# Side-chain replacements in an antibody Fv against an actinomycete protein

The target was a protein often found in actinomycetes clustered with signal peptidase and/or RNaseHII, from Actinomycetota, possibly a single domain of it.

Target sequence: MSAEDLEKYETEMELQLYREYRDVVGLFSYVIETERRFYLANEYKIEVRNTADGEVFFELSLRDAWVWDMFRPARFVKNVRVVTFKDVNVEELTKAEL

Starting Fv, with heavy (H:) and light (L:) chains each numbered sequentially: VH: QVQLQESGPGLVKPSETLSLTCTVSGGSISSGWDDWGWIRQPPGKGLEWIGSIFKSGRAYYNPSLKSRVTISVDTSKNQFSLKMNSMTAADTAVYYCAREKLLTTDSYETPDDDYFDYWGQGTLVTVSS VL: QSALTQPPSVSGAPGQRVAISCTGSSAIFGAGQLIHWYQQLPRTAPKLLIYGNSNRPSGVPDRFSGSQSGTSASLVITGLQPEDEADYFCQSYDSDTLSDVFGTGTKVTVL

Backbone model:
């Protein structure tokens, strides 16, 4: 498989992922962004922790979630736990009903 | 020490509904991040997961039982419950409740992977006509 | 039936080594899920023995060990003791159905 064929294949997978995202985003209350990817979830918990050396890190727990990852065979997940030293951004999805 | 205790009738007539309650002590459903599960074992046979519930009321079920099973939680009583409709002789089993822990790792992302660290003693439910 | 298959029985004399296999579908082993093990003594509830393939909870003797390779997982008991006579179950998670799955169970007999 050439490098050009691989790039086209990955672009098509990413487009499929975006379409799935648009179909499912209405099922979730939150968007959570981490250094590697973002998630949709209905419940989350963030705990701030320290290493023994005093470095701050975040422990993120998500429930009833969907993972933005084009290589993952199952994107709906019951639980996801993420540990990161980088910022975690959480945004509540507002569902306008009027 | 988290402790779980099943309660409910030991005898159910065919076609009727089983109703069981699990009371949790030494721990809290509302303050934790664990799941709470029901597992059954027919006499002399293996374990079958029925379903699990989180404090929010979100439940997951064994696909083969989903059509007739409902699990609910009452965090104010620190209890969760099982209802199973249309009972038959094949449903005769010991029914266990258990705490389901999320596996944790040092990895950036921990996959969806759970295990049962505390179990109730079990209650035998016999379906007899 | 079950997506996780175990031999129905294994046996050994005191002091011997026994191994219990747990094999399953690609929905489990191909998805990177881990294997957990339970010991069930006669007429008692199951007890967690191994979690995350190889971790022992506090109070579990180091003669119990677990591993996973390719399409199967294994529980090994070294220095077999009479009190190890029990049923043993593997368990994992099916990510396609969001379901917990138990193995078929193995009876260990101490001769």
């Amino acid at each position: 498989m050439s490098a050009e064929d691989l790039e086209k294949y990955e672009t098509e997978m990413e487009l499929q992922l975006y379409r799935e995202y648009r179909d499912v985003v209405g099922l979730f209350s939150y968007v959570i962004e981490t250094e590697r990817r973002f998630y949709l979830a209905n419940e989350y918990k963030i705990e701030v922790r320290n290493t023994a050396d005093g470095e701050v890190f975040f422990e993120l727990s998500l429930r009833d979630a969907w993972v933005w990852d084009m290589f993952r065979p199952a994107r709906f997940v019951k639980n996801v736990r993420v540990v990161t030293f980088k910022d975690v951004n959480v945004e509540e999805l507002t569902k306008a009903e009027l | 020490q988290v402790q779980l205790q099943e309660s409910g009738p030991g005898l159910v007539k065919p076609s009727e509904t089983l109703s069981l309650t699990c009371t949790v002590s030494g721990g809290s459903i509302s303050s934790g991040w664990d799941d709470w599960g029901w597992i059954r074992q027919p006499p002399g046979k293996g374990l079958e997961w029925i379903g699990s519930i989180f404090k929010s009321g979100r439940a997951y079920y064994n696909p083969s039982l989903k059509s007739r099973v409902t699990i609910s939680v009452d965090t104010s009583k620190n209890q969760f419950s099982l209802k199973m409709n249309s009972m038959t002789a094949a449903d005769t089993a010991v029914y266990y409740c258990a705490r389901e822990k999320l596996l944790t790792t040092d990895s950036y992302e921990t996959p969806d992977d759970d295990y049962f660290d505390y179990w109730g003693q079990g209650t035998l439910v016999t379906v007899s006509s | 039936q079950s997506a996780l298959t175990q031999p129905p029985s294994v046996s050994g004399a005191p002091g011997q080594r026994v191994a219990i296999s747990c094999t399953g579908s690609s929905a489990i082993f191909g998805a990177g899920q881990l294997i957990h093990w339970y010991q069930q003594l006669p007429r008692t509830a199951p007890k967690l023995l191994i979690y995350g393939n190889s971790n022992r909870p506090s109070g579990v003797p180091d003669r119990f060990s677990g591993s996973q390779s390719g399409t199967s997982a294994s529980l090994v008991i070294t220095g077999l003791q009479p009190e190890d006579e029990a049923d043993y179950f593997c368990q994992s998670y099916d990510s396609d159905t969001l379901s917990d799955v138990f193995g078929t169970g193995t009876k260990v007999t101490v001769l």

Every structure and binding outcome described here came from computation, and none from experiment.

## H:Ser56 to Arg and H:Glu109 to Gln

The first trial combined two replacements. H:Ser56 in CDR-H2, which hydrogen-bonded to target Glu43, became Arg. H:Glu109 in CDR-H3, which formed salt bridges with target Arg37 and Arg72, hydrogen-bonded to Tyr39 and lay against Val80, became Gln.

Computed binding went down sharply from the starting design, and no reliable complex was predicted. Removing a charge beside two arginines could have been responsible, as could crowding at H:56.

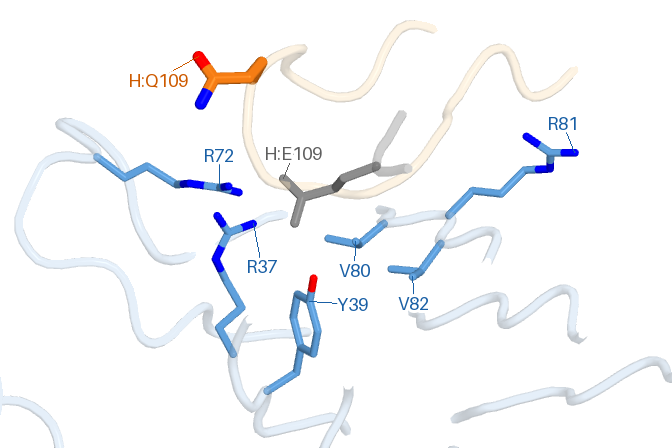
H:Glu109 to Gln, overlaid on the earlier pose near target Arg37, Tyr39 and Arg72, with the old side chain gray, the new one orange and target residues blue. Here and below, any dashes link polar atoms that lie close in one sampled model; the description keeps to bonds found in a majority of the models.

## L:Ser95 to Ala

L:Ser95 in CDR-L3, which only grazed target Ala74, was replaced by Ala.

The predicted effect was neutral, and the starting design was retained. The alanine brushed target Ala74 and Phe76, suggesting that the lost hydroxyl had contributed little at this peripheral position.

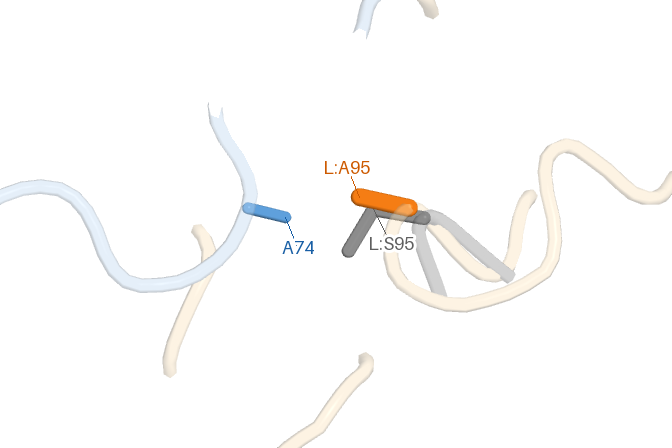
L:Ser95 to Ala, beside target Ala74.

## H:Glu109 to Asp

H:Glu109 was shortened to Asp, preserving the charge that faced target Arg37 and Arg72.

The variant ranked worse and was dropped. Both salt bridges and the hydrogen bond to target Tyr39 survived, but the contact with Val80 vanished and the carboxylate lay near the like-charged Asp69. Neighboring H:Tyr108 also lost its backbone hydrogen bond with target Val83. The site apparently required reach as well as charge.

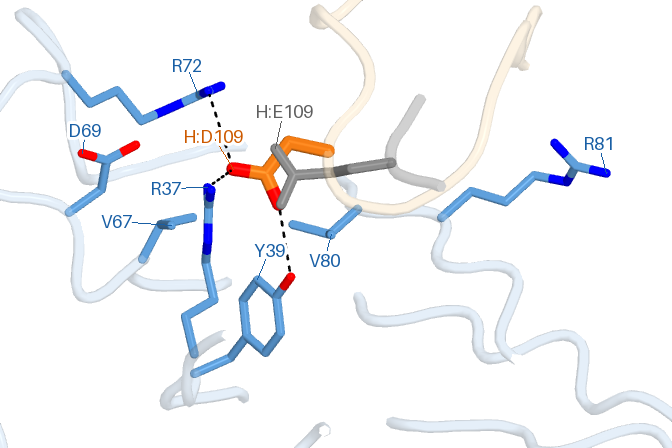
H:Glu109 to Asp, among target Arg37, Tyr39, Asp69, Arg72 and Val80.

## H:Asp114 to Leu

H:Asp114 in CDR-H3 was changed to Leu. It had been one of three acids, with H:Asp35 and H:Glu100, forming salt bridges to target Lys78.

Computed binding went up, and this variant became the running best. The leucine rested against target Lys78, while CDR-H2 gained contacts with Glu43 and Asp64, including a hydrogen bond from H:Tyr60 to Asp64. A third acid around one lysine may have been redundant, whereas leucine could cover the lysine's hydrocarbon stem.

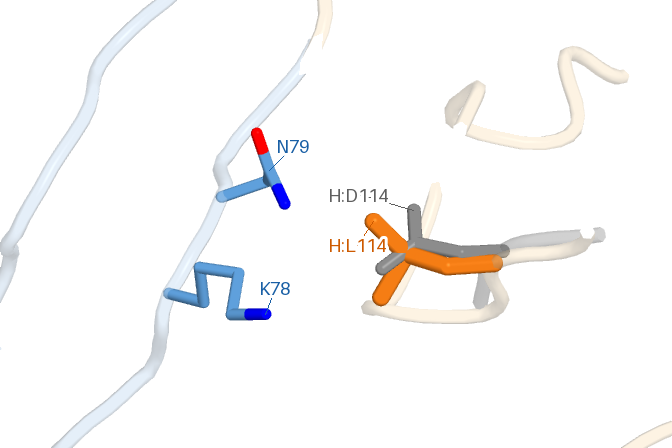
H:Asp114 to Leu, beside target Lys78 and Asn79.

## L:Tyr93 to Arg

Arg replaced L:Tyr93, a CDR-L3 residue in marginal contact with target Lys78.

The predicted effect was strongly negative, so the running best stood. No dependable binding arrangement emerged. A positive charge near target Lys78 plausibly repelled it and competed for its acidic partners.

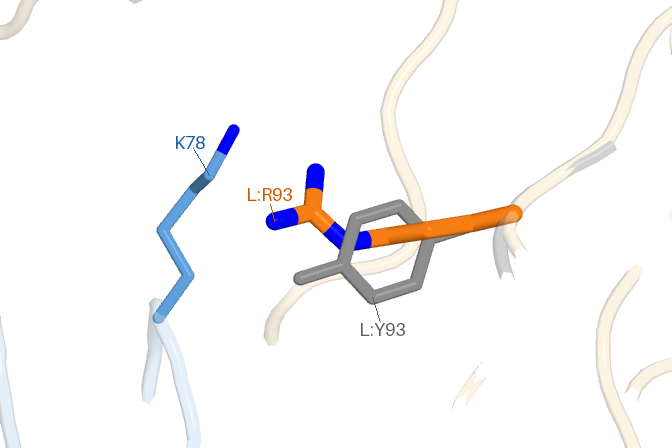
L:Tyr93 to Arg, overlaid on the earlier pose near target Lys78.

## H:Ser107 to Arg and H:Tyr108 to Ile

In CDR-H3, H:Ser107 became Arg and H:Tyr108 became Ile. The serine had scarcely reached target Val83. The tyrosine had lain against target Glu35, Arg36, Val82 and Thr84, hydrogen-bonded to Thr34 and the Arg36 backbone, and paired its own backbone with Val83.

This pair ranked far worse than the running best and was discarded. H:Arg107 made a hydrogen bond to target Arg81, but H:Ile108 only skimmed Arg81 to Val83, and H:Thr110 lost its backbone pairing with Arg81. The loop appeared to have loosened from the target strand, although the two replacements could not be judged separately.

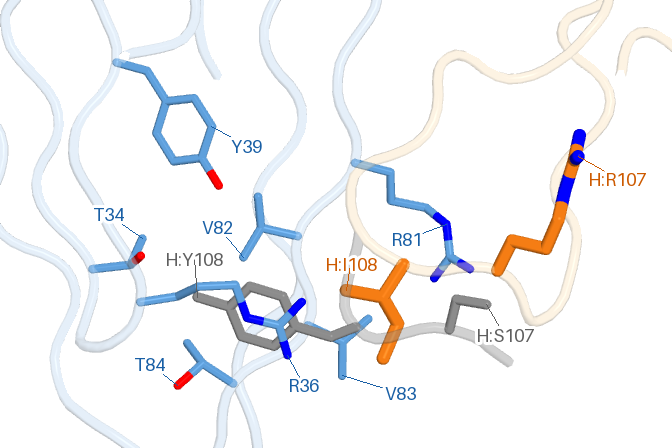
H:Ser107 to Arg and H:Tyr108 to Ile, near target Thr34, Arg36 and Arg81 to Thr84.

## H:Ser107 to Ala and H:Asp112 to Ser

H:Ser107, at the fringe of target Val83, became Ala, and H:Asp112 became Ser. The aspartate had lain against target Lys78 and Asn79, hydrogen-bonding to both backbones and to the Asn79 side chain.

Computed binding fell steeply, and the pair was not kept. The complex could not be modelled with confidence. Loss of the aspartate's hydrogen bonds seemed the likelier cause, but neither replacement was tested alone.

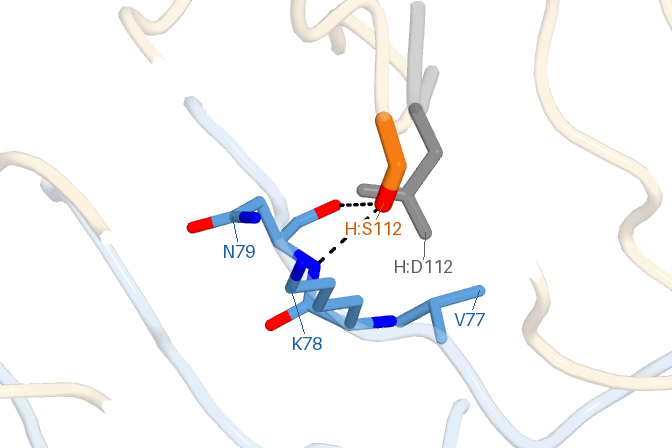
H:Asp112 to Ser, near target Val77, Lys78 and Asn79.

## H:Tyr108 to Glu

H:Tyr108, which bridged target Thr34 to Arg36 and the strand from Val82 to Thr84, was replaced by Glu.

The running best was retained, as the predicted effect was strongly negative. The glutamate formed a salt bridge with target Arg36 but kept none of the tyrosine's other interactions, including the Val83 backbone pairing. H:Glu109 also lost close contact with target Tyr39 and Val80. One ion pair apparently could not offset these losses.

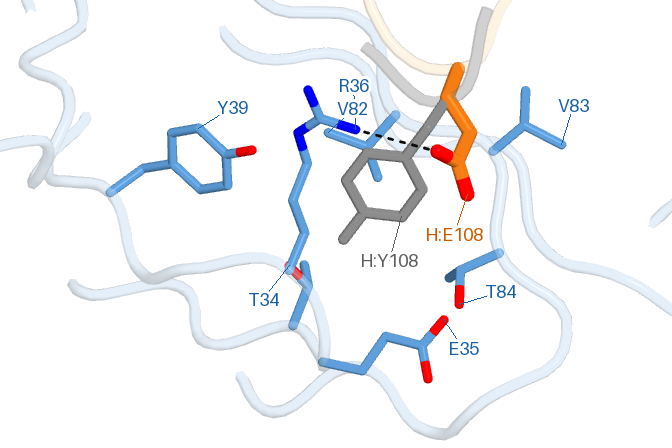
H:Tyr108 to Glu, among target Thr34, Arg36, Val82, Val83 and Thr84.

## H:Glu109 to Asp with H:Leu114 present

H:Glu109 was again replaced by Asp, now in the running best carrying H:Leu114. Here the glutamate lay against target Tyr39, Val80 and Val82 in addition to making its polar contacts.

The variant ranked far worse and was set aside. The aspartate kept both salt bridges and the hydrogen bond to target Tyr39 but lost all three packing contacts, and H:Thr110 lost a hydrogen bond to Arg81. This supported the inference that glutamate's extra methylene mattered.

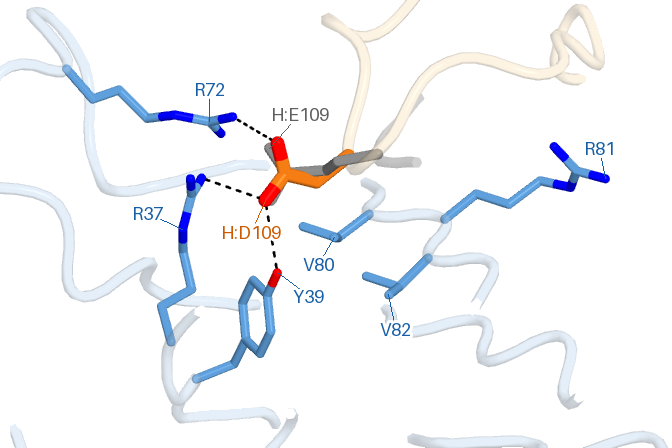
H:Glu109 to Asp, near target Arg37, Tyr39, Arg72, Val80 and Val82.

## H:Trp33 to Asp

H:Trp33 in CDR-H1 was exchanged for Asp. The tryptophan had covered target Glu43, Tyr44, Lys45, Ser61 and Arg63, with a backbone hydrogen bond to Arg63.

Computed binding went down markedly, leaving the running best unchanged. No credible placement on the target was found. Despite the nearby basic residues, a small acid probably could not replace the broad indole surface.

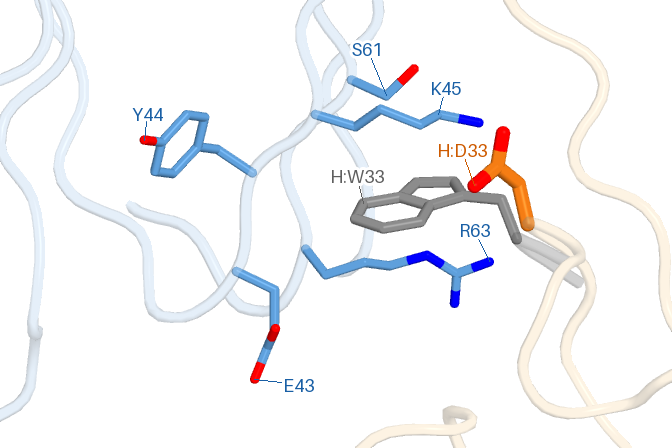
H:Trp33 to Asp, overlaid on the earlier pose near target Glu43, Tyr44, Lys45, Ser61 and Arg63.

## H:Asp34 to Thr

Thr replaced H:Asp34 in CDR-H1, which had made only glancing contact with target Arg63.

The variant ranked far worse and was not adopted. Its bound position was uncertain, and so slight a contact did not explain the result. The aspartate may have shaped the loop or supplied useful charge near target Arg63.

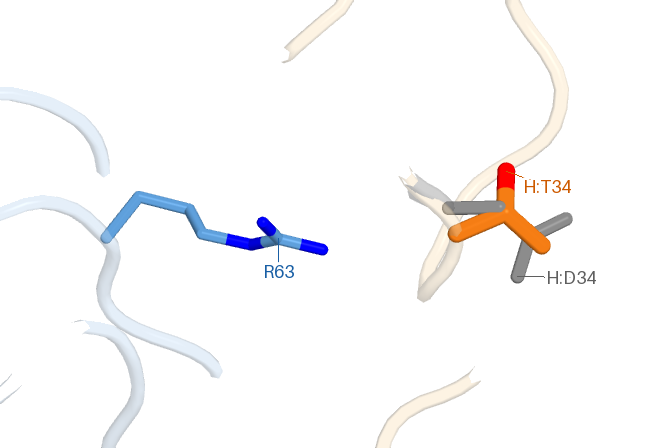
H:Asp34 to Thr, overlaid on the earlier pose near target Arg63.

## H:Asp35 to Lys and H:Tyr60 to Phe

H:Asp35 in CDR-H1, salt-bridged to target Arg63 and Lys78, became Lys. H:Tyr60 in CDR-H2, which hydrogen-bonded to target Asp64 and leaned on Lys78, became Phe.

Together they had a strongly negative predicted effect and were abandoned. No trustworthy complex was obtained. Charge reversal between two basic residues was the more obvious suspect, though the missing hydroxyl may have contributed.

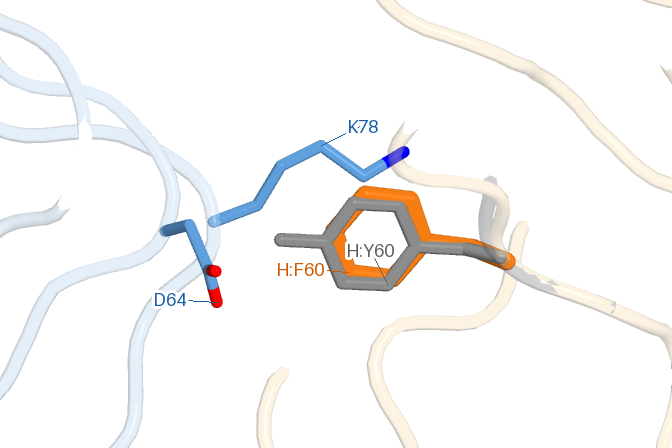
H:Tyr60 to Phe, overlaid on the earlier pose near target Asp64 and Lys78.

## H:Phe54 to Tyr

H:Phe54 in CDR-H2, whose ring sat against target Glu43 and Arg63, was changed to Tyr.

Computed binding dropped substantially, and the running best stood. The tyrosine kept both contacts and added a hydrogen bond to target Glu43. However, H:Ser56 lost packing with Glu43, H:Thr110 a hydrogen bond to Arg81, and H:Leu114 its contact with Lys78. Accommodating the hydroxyl may have shifted the Fv, though the contacts only partly explained so large a drop.

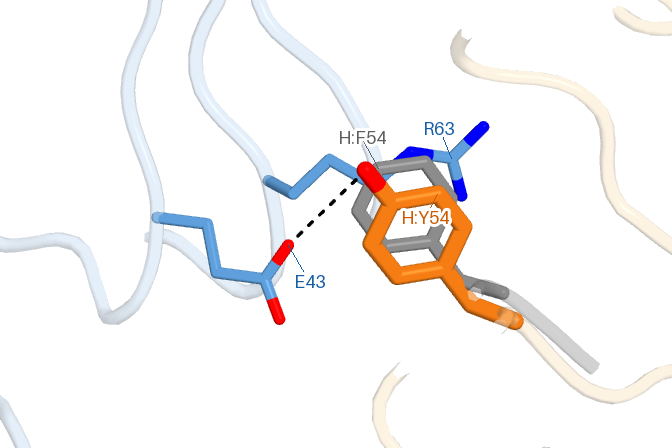
H:Phe54 to Tyr, beside target Glu43 and Arg63.

## H:Pro111 to Leu

H:Pro111 in CDR-H3, which had no persistent contact with the target, was replaced by Leu.

This variant ranked better and became the running best. The leucine met target Val80, H:Asp112 gained backbone pairing with Asn79, and H:Leu102 reached Arg81. H:Glu109 gave up its contacts with target Arg72 and Val80 but settled against Arg37. Added nonpolar contact and a backbone freed from the proline ring probably outweighed the losses.

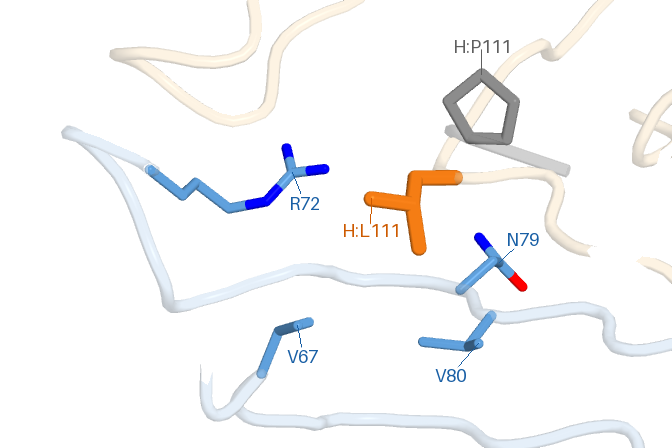
H:Pro111 to Leu, near target Val67, Arg72, Asn79 and Val80.

## L:Pro57 to Ala

L:Pro57 in CDR-L2, which made no lasting target contact, became Ala.

Computed binding was essentially unchanged, and the replacement was not carried forward. The alanine likewise stayed clear of the target, and a few heavy-chain contacts lapsed without evident cost.

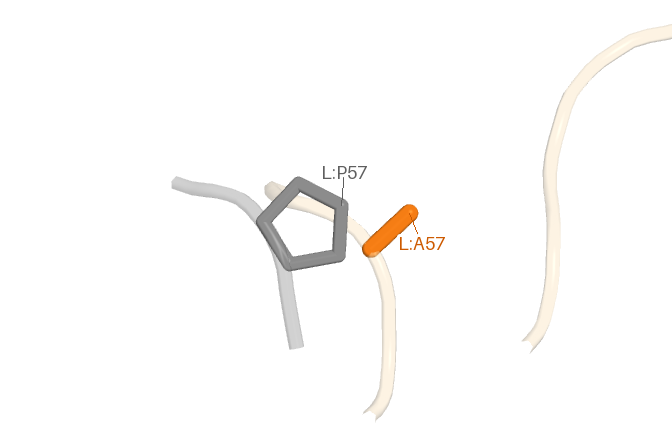
L:Pro57 to Ala, with no target residue close enough to be drawn.

## H:Leu111 to Ile and L:Tyr93 to Gly

H:Leu111, resting on target Val80, became Ile, and L:Tyr93, at the edge of target Lys78, became Gly.

The predicted effect was positive, and both replacements entered the running best. The isoleucine contacted target Arg72, Val77 and Val80. The glycine made no steady contact, but L:Leu98 gained a backbone hydrogen bond to target Lys78 and L:Asp100 a salt bridge with it, while H:Asp112 lost some contact with Asn79. Isoleucine may have fitted its patch better, and removing the ring may have let CDR-L3 approach. Their separate contributions were not resolved.

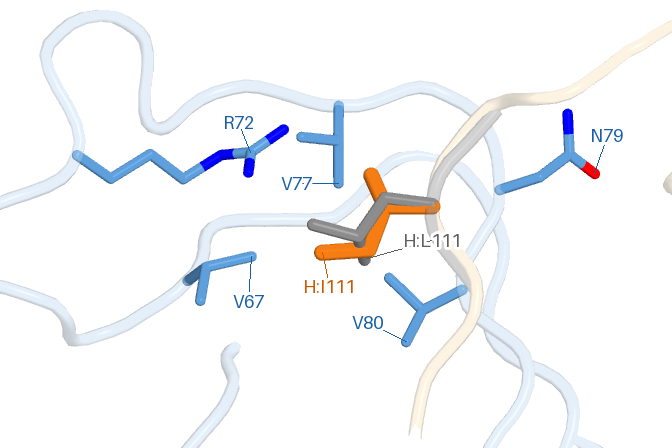
H:Leu111 to Ile, among target Val67, Arg72, Val77, Asn79 and Val80.

## H:Tyr108 to Asp

Asp replaced H:Tyr108, which still spanned target Thr34 to Arg36 and Val82 to Thr84.

The variant ranked about the same, so the tyrosine was retained. The aspartate lay against target Arg36, formed a salt bridge with it and preserved the Val83 backbone pairing. H:Glu109 also gained a salt bridge to Arg36. The ring was thus dispensable here. Backbone pairing, lost with both Ile and Glu, may have made the difference, although those variants were tested in an earlier design.

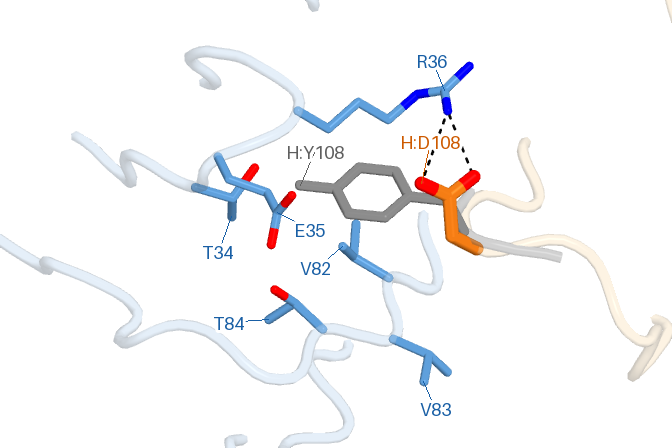
H:Tyr108 to Asp, near target Thr34, Arg36, Val82, Val83 and Thr84.

## The final design

The best design overall carried H:Pro111 to Ile, H:Asp114 to Leu and L:Tyr93 to Gly. It ranked far better than the starting Fv, with a confidently predicted interface.

Final sequences: VH: QVQLQESGPGLVKPSETLSLTCTVSGGSISSGWDDWGWIRQPPGKGLEWIGSIFKSGRAYYNPSLKSRVTISVDTSKNQFSLKMNSMTAADTAVYYCAREKLLTTDSYETIDDLYFDYWGQGTLVTVSS VL: QSALTQPPSVSGAPGQRVAISCTGSSAIFGAGQLIHWYQQLPRTAPKLLIYGNSNRPSGVPDRFSGSQSGTSASLVITGLQPEDEADYFCQSGDSDTLSDVFGTGTKVTVL

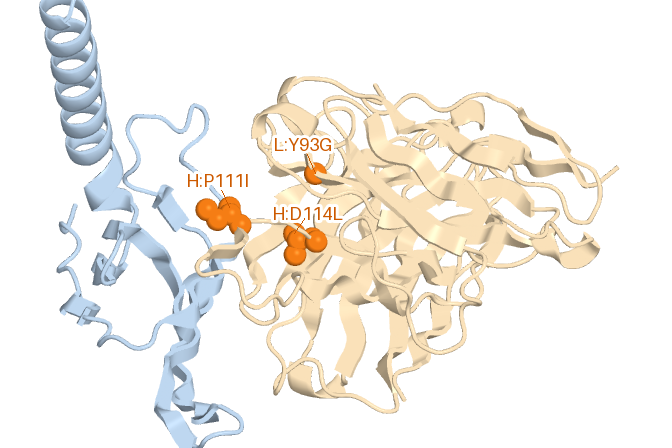
The final complex, with the target pale blue, the Fv pale orange and side chains differing from the start as orange spheres.

## What the predictions favored

The predictions favored a CDR-H3 running along target Asn79 to Val83, paired to its backbone through H:108, H:110 and H:112. H:108 accepted Tyr, or Asp in the final design, but fared poorly with Glu earlier. H:109 preferred Glu to the shorter Asp beside target Arg37 and Tyr39. H:111 favored a branched hydrophobic side chain against target Val80, and Asp at H:112 supplied hydrogen bonds around Lys78 and Asn79.

The patch around target Glu43 and Arg63 favored Trp at H:33, Phe rather than Tyr at H:54 and Asp at H:34, with H:Asp35 pairing with Arg63. Nearby, H:Arg58 and H:Tyr60 held target Asp64. Target Lys78 appeared to need an acidic partner, finally L:Asp100, without a crowd of acids, since Leu was preferred at H:114.

The changes to avoid were positive charges near target Lys78, loss of the broad ring at H:33, and new polar contacts gained at the expense of packing or backbone pairing.